A binder for the KaiB family circadian clock protein from Longimicrobium sp. faced a mixed chemical problem. The site combined nonpolar side chains, which favor burial, with polar groups and exposed loop backbone, which need new hydrogen-bond partners once water is displaced.

Target sequence: MHPHAPASPPDARPEVHLRLFVAGNAPNSLAALRSLRTLQEELEAGPVRVCVEVVDVAVDPAPALRDGVVVTPTLLRAEAPGVRVLGNLSDAAAVRNALKL

Starting minibinder: SEEEEEEEENANEVLSFYAPEERELQSIGTEFLKELKKKDSDPEELQKKVKKKMEKLIKKLKNKGLEDIADDIIAELKYFEALVKAKEKEQKQ

Modelled complex:
Amino acid sequence: MHPHAPASPPDARPEVHLRLFVAGNAPNSLAALRSLRTLQEELEAGPVRVCVEVVDVAVDPAPALRDGVVVTPTLLRAEAPGVRVLGNLSDAAAVRNALKL
Amino acid sequence: SEEEEEEEENANEVLSFYAPEERELQSIGTEFLKELKKKDSDPEELQKKVKKKMEKLIKKLKNKGLEDIADDIIAELKYFEALVKAKEKEQKQ
């Protein structure tokens, strides 16, 4: 169905890798997922390519331990994981400011 | 400057929105993770201690009608349980 298209030029936009740690279907984890989807859509319209990874710490705790995650939900930028945002991410301006997005 | 620092995670944490009880959870979890990372830790004893503290917090939250936050903390117990299982497996090798 998709005819070939010439390969787009490599997307020269810098990649941003976001990792959201959640715990199952906990209420604030679900809220953070919704907030992150909205943020991802906003960011994709701008100057970066956004790669999102969601880690359920109840299923796979190892990435959370590696990154020193204490509570969920926690969002970090993999390029600079020392800065992180805790909570349901409802204040998008604070999230963007903290993570330099 | 030395605003960075510490191996401790809390100096660089930005809070989106939280109940005051999330600060208490953060303190409980930080201590648990520090102790669990020790090579000779006793994961079962650490799990019992953290579970007892978090169950008290859950009860306090439910008594205040903060069920969503209590449910968040119940889910956080599953994270700590998964960490304990992983640590026990590591120590048996």
């Amino acid at each position: 169905m998709h005819p070939h298209a010439p390969a787009s030029p490599p997307d020269a936009r810098p990649e941003v890798h976001l990792r959201l740690f959640v715990a199952g279907n906990a209420p604030n984890s679900l809220a953070a997922l919704r907030s992150l989807r909205t943020l991802q859509e906003e960011l994709e319209a701008g100057p970066v390519r956004v790669c999102v990874e969601v880690v359920d710490v109840a299923v796979d705790p190892a990435p959370a331990l590696r990154d020193g995650v204490v509570v969920t939900p926690t969002l970090l930028r993999a390029e600079a994981p020392g800065v992180r945002v805790l909570g349901n991410l409802s204040d998008a301006a604070a999230v963007r400011n903290a993570l330099k997005l | 400057s030395e605003e960075e620092e510490e191996e401790e995670e809390n100096a660089n944490e930005v809070l989106s929105f939280y109940a005051p009880e999330e600060r208490e959870l953060q303190s409980i979890g930080t201590e648990f993770l520090k102790e669990l990372k020790k090579k000779d830790s006793d994961p079962e004893e650490l799990q019992k201690k953290v579970k007892k503290k978090m169950e008290k917090l859950i009860k306090k939250l439910k008594n205040k009608g903060l069920e969503d936050i209590a449910d968040d903390i119940i889910a956080e117990l599953k994270y700590f349980e998964a960490l304990v299982k992983a640590k026990e497996k590591e120590q048996k090798q």

All structures and binding outcomes described here were computed predictions, not measurements. Each round applied swaps to the baseline, the best design up to that point. Initially, the 93-residue binder met the target through helix 4, parts of helices 1 and 2, and the loop between those two.

## Round 1: N12D/Y79F

With N12D/Y79F, the binder's predicted affinity fell sharply. On helix 4, Phe79 still lay against target Val57 and Ala64 but, lacking a hydroxyl, lost the hydrogen bond to the target's Val69 backbone. Position 12, in helix 1, gave up only glancing contacts, making the missing hydroxyl the likelier cause.

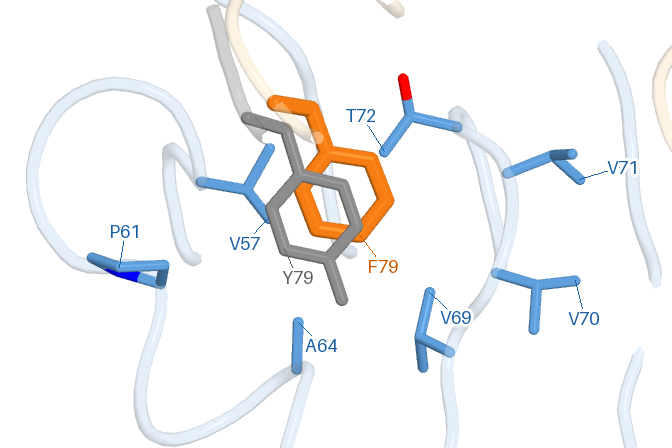
Y79F, with the old side chain gray and the new one orange, beside target Val57, Ala64 and Val69 in blue. In every panel, a dashed line is a polar contact in that particular model; a bond that most other predictions lack is treated as absent in the text.

## Round 2: L33I/K51E

In modelled binding, the L33I/K51E variant was improved, and it became the baseline. Ile33 in helix 2 retained leucine's contact with target Val70, which binder Tyr79 now also reached. Position 51, in helix 3, made no lasting contact. Snugger nonpolar packing may have helped, although neither swap was tested alone.

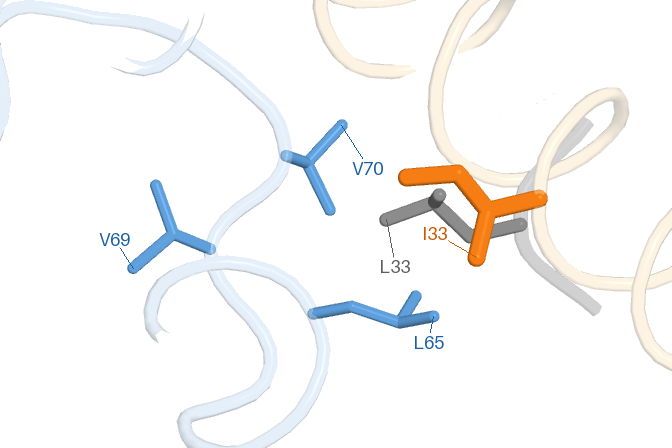
L33I beside target Leu65, Val69 and Val70.

## Round 3: L15V/E76Y/Y79I

Calculations indicated that L15V/E76Y/Y79I strongly disfavored complex formation, leaving no reliable bound structure. In the baseline, Glu76 of helix 4 had hydrogen-bonded to target Thr72, and binder Tyr79 to the target backbone. Replacing these probably mattered more than shortening the marginal loop residue Leu15.

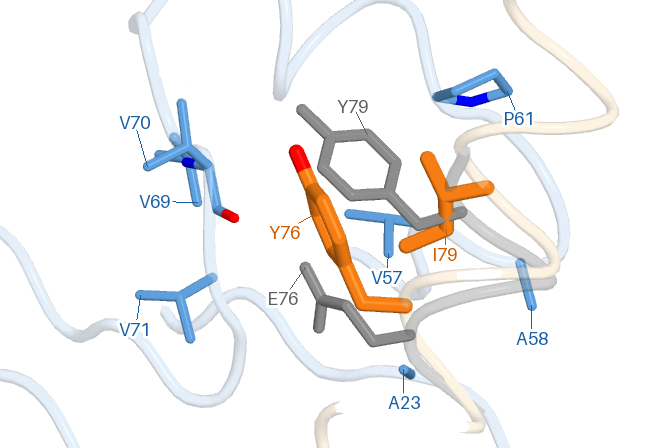
Y79I and E76Y near target Val57, Pro61, Val69 and Val71.

## Round 4: D68L/D71E/A82T

In brief, the prediction for D68L/D71E/A82T was much worse. Along helix 4, Leu68 only grazed target Pro27, Glu71 stayed against it, and Thr82 still met target Pro61. Binder Tyr79 lost target Val70, but such modest changes did not explain so large a decline.

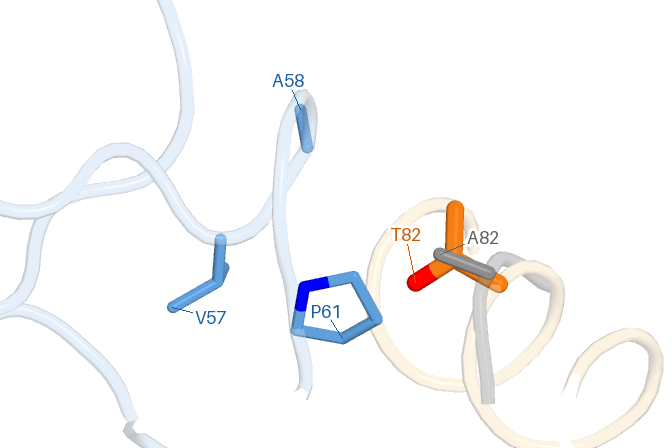
A82T beside target Val57, Ala58 and Pro61.

## Round 5: I33T/L83Q

When the binder carried I33T/L83Q, its expected affinity dropped steeply, and its placement became uncertain. Ile33 had covered target Val70, while Leu83 of helix 4 had covered target Pro61 and Leu65. Polar replacements presumably suited this hydrophobic surface poorly.

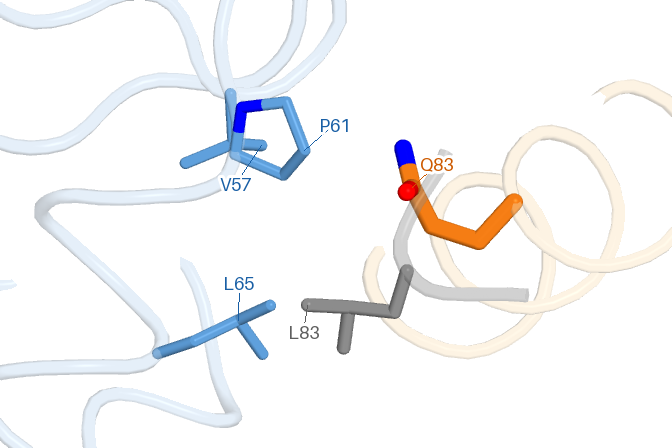
L83Q beside target Val57, Pro61 and Leu65.

## Round 6: F17I/E76K

Predicted binding of the F17I/E76K variant was severely impaired, and no dependable complex emerged. The binder's loop residue Phe17 had rested on target Val85 and Ala94. Lysine at position 76 reversed the charge and could not accept hydrogen bonds from target Thr72, a plausible cause, though loss of the aromatic ring may have contributed.

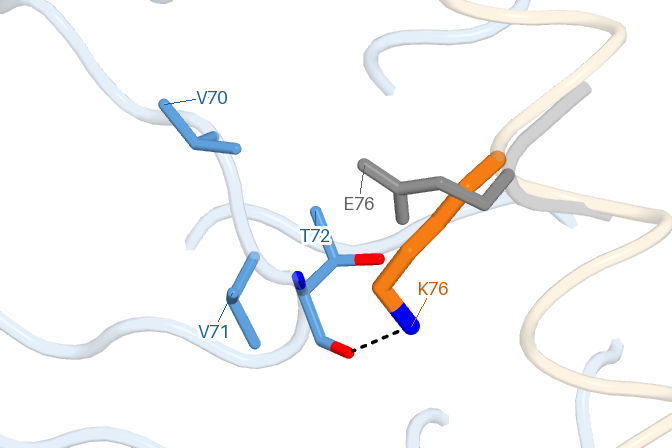
E76K beside target Val70, Val71 and Thr72.

## Round 7: D72I/Y79F

The calculations showed D72I/Y79F weighing heavily against association, with the binding geometry unresolved. Asp72 of helix 4 had hydrogen-bonded to the backbone and side chain of target Asn28. Both swaps removed hydrogen-bonding groups, suggesting that hydrophobicity could not substitute for them.

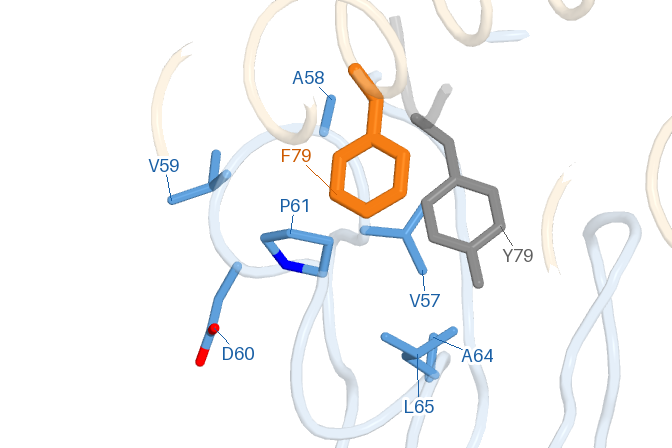
Y79F, with the variant laid onto the earlier design's pose, near target Val57, Pro61 and Ala64.

## Round 8: Y18V/G29L

The computed verdict on Y18V/G29L was far worse. The binder's loop residue Tyr18 had reached target Leu86 and Gly87, whereas the smaller valine held no contact. In helix 2, Leu29 lost even glycine's faint touch on target Val70, and binder Leu25 and Asp68 also disengaged. Either lost aromatic surface or added bulk could have been responsible.

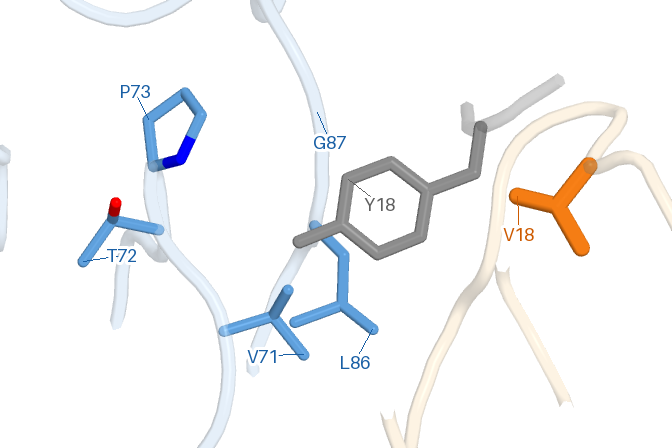
Y18V near target Pro73, Leu86 and Gly87.

## Round 9: L15I/F17Q/F80N

Given L15I/F17Q/F80N, the binder lost much of its predicted affinity and could not be placed reliably. Glutamine removed the loop's aromatic contact with target Val85 and Ala94. Binder Leu15 and Phe80 had only brushed the target, so Phe80, in helix 4, may instead have supported the binder's own fold.

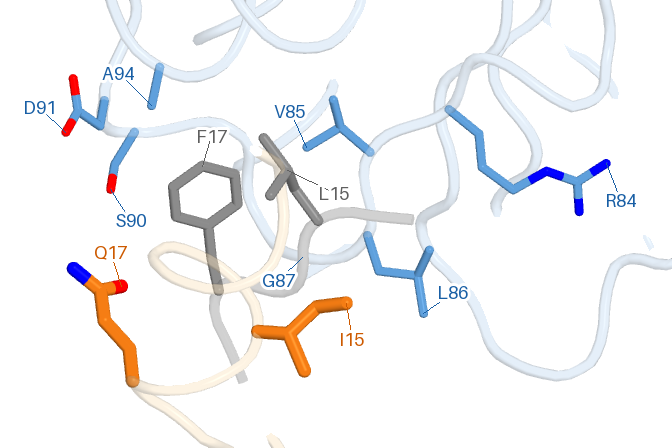
F17Q and L15I, with the variant laid onto the earlier design's pose, near target Arg84, Val85, Leu86 and Ala94.

## Round 10: L25G/T30V

As for modelled binding, the L25G/T30V variant was greatly weakened. In helix 2, Val30 settled against target Val70, but Gly25 surrendered target Val71, and binder Tyr79 lost target Val70. Glycine offers no side chain and tends to destabilize helices, which may have outweighed the added contact.

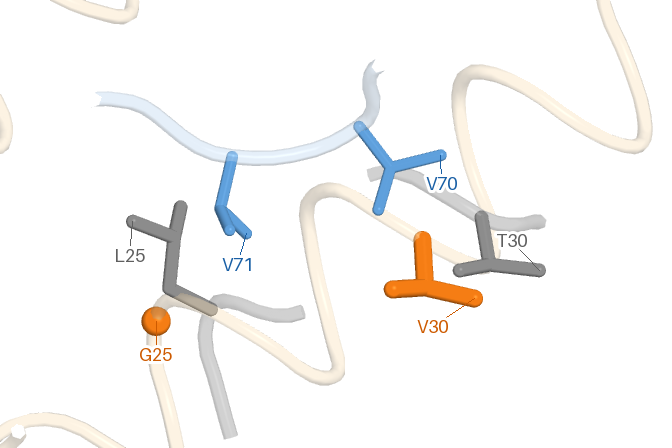
T30V and L25G beside target Val70 and Val71.

## Round 11: E22K/K78R

By calculation, E22K/K78R favored complex formation, and both swaps entered the baseline. Glu22 of helix 2 had skimmed target Asn28, whereas Lys22 hydrogen-bonded to the target's Thr72 backbone. Arg78 in helix 4, like the lysine before it, scarcely reached target Ala58. Binder Phe17 gained target Asn88, while Ile33 lost target Val70. The new donor was a plausible but unproven source of the gain.

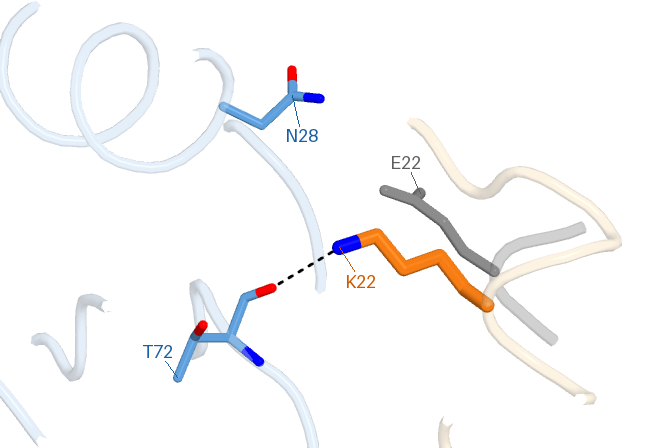
E22K beside target Asn28 and Thr72.

## Round 12: D72N/E76D

Put simply, D72N/E76D was predicted to be far worse. Binder Asn72 exchanged the hydrogen bonds with target Asn28 for bonding to the target's Thr72 backbone, while Asp76 kept glutamate's partners. The binder shifted, loosening its loop at Val14 and Leu15. Even conservative changes in charge and reach apparently altered how helix 4 sat.

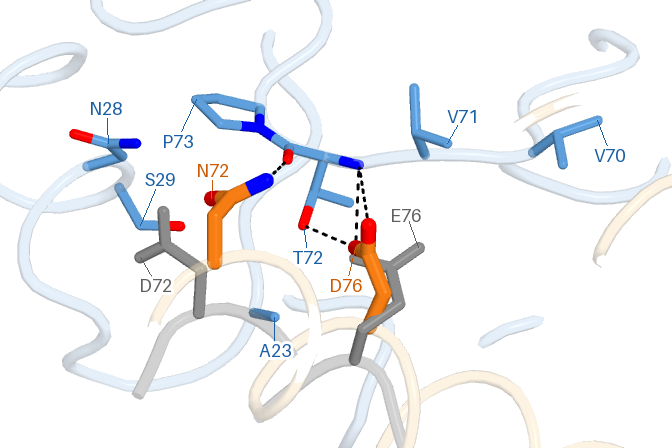
D72N and E76D near target Asn28, Val71 and Thr72.

## Round 13: E3D/D72N/A75G

With E3D/D72N/A75G in place, computed affinity plunged, and no trustworthy arrangement was found. Position 3, in helix 1, had made no stable contact, but Ala75 of helix 4 had fitted against target Ala23 and Ala26. Removing its methyl group and the charge of binder Asp72 probably undermined that stretch of helix.

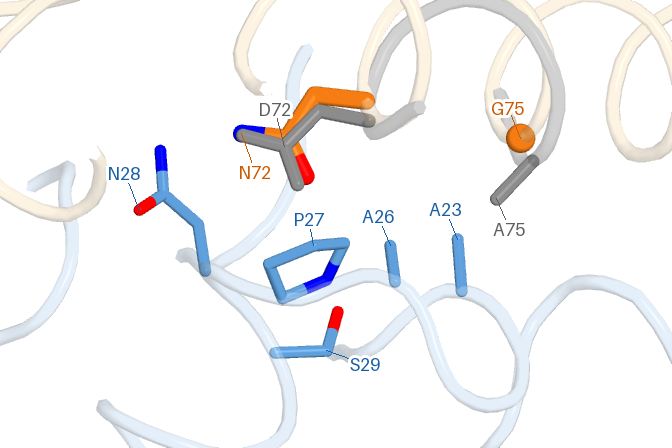
D72N and A75G near target Ala23, Ala26 and Asn28.

## Round 14: Q26Y/D72N/A75G

Expected binding of the Q26Y/D72N/A75G variant was badly impaired. Tyr26 in helix 2 extended glutamine's contact with target Val71 to Val70 and Leu86. However, the binder shifted, Asn72 lost the hydrogen bonds to target Asn28, and Gly75 hardly met the target alanines. Broader aromatic contact seemingly could not compensate.

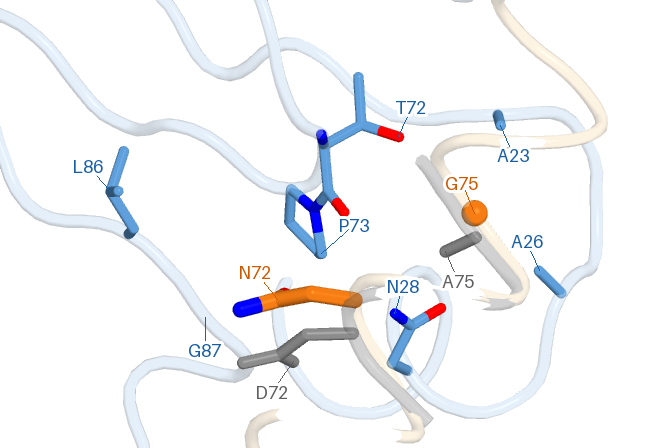
D72N and A75G, with the old binder laid onto the new pose, near target Ala23, Ala26 and Asn28.

## Round 15: E13N/L25R/D68L

Calculations indicated that E13N/L25R/D68L promoted association, and this variant became the baseline. Arg25 preserved contact with target Val71 and added a hydrogen bond to the target's Thr72 backbone, as suits an aliphatic stem with a donor tip. Leu68 offered target Pro27 a nonpolar partner, and binder Ile33 gained target Leu65. Asn13 in helix 1 released target Arg84 and Leu86, and binder Val14 and Leu15 also lost contacts, suggesting that these were dispensable. No single swap could be credited.

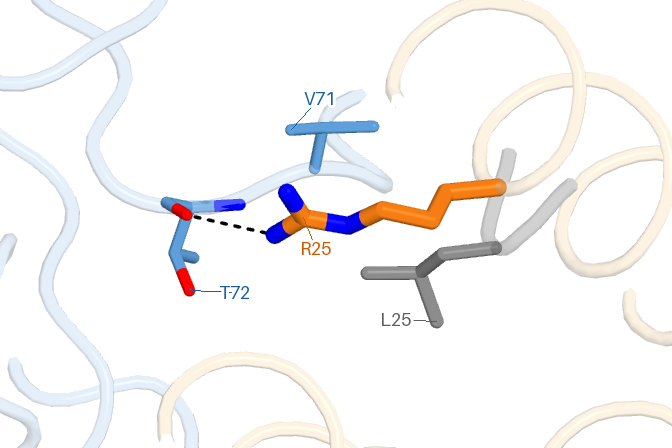
L25R beside target Val71 and Thr72.

## Round 16: L68D/E76D

In a word, the prediction for L68D/E76D was worse. Asp68 still met target Pro27, but Asp76 lost target Val71 and the hydrogen bonds to target Thr72 as the binder shifted. Aspartate had kept those bonds in round 12, also in a shifted complex, so its shorter reach perhaps made them harder to reconcile with the remaining interface.

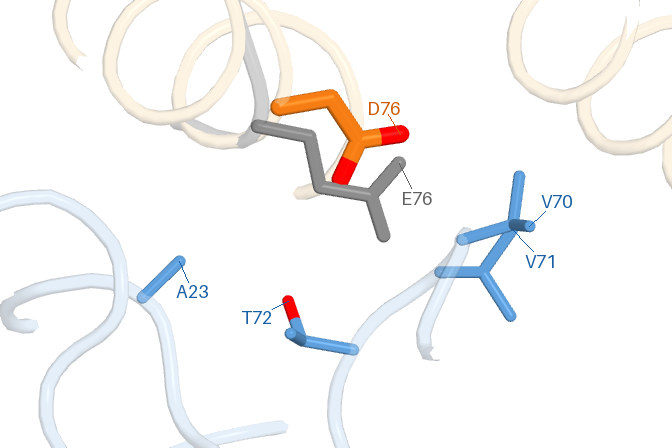
E76D beside target Val70, Val71 and Thr72.

## The resulting design

The best design came from round 15, carried E13N/E22K/L25R/L33I/K51E/D68L/K78R, and was predicted to bind far better than the start.

Final sequence: SEEEEEEEENANNVLSFYAPEKRERQSIGTEFIKELKKKDSDPEELQKKVEKKMEKLIKKLKNKGLELIADDIIAELRYFEALVKAKEKEQKQ

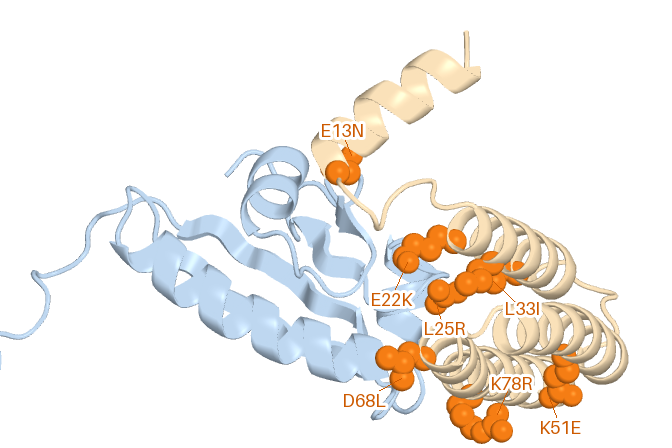
The final complex, with the target pale blue, the binder pale orange and side chains that differ from the start as orange spheres.

The predictions favored an interface carried by binder helix 4, with Asp72 bonding to target Asn28, Glu76 to target Thr72, and the Tyr79 hydroxyl to the target's Val69 backbone. Around these they favored nonpolar side chains: a small Ala75 against target Ala23, and Ala82 and Leu83 over the target's Pro61 and Leu65 patch. Evidence for Leu68 was mixed. On helix 2, the preferred design placed Ile33 against target Leu65 and long basic residues at positions 22 and 25, with Lys22 finally resting on target Leu86 and Arg25 bonding to the target's Thr72 backbone.

The predictions disfavored altering the hydrogen-bonding residues of helix 4, introducing glycine at helical contacts, making positions 33 and 83 polar, and removing the loop aromatics at 17 and 18. Because swaps always came in combination, each of these preferences remained an inference.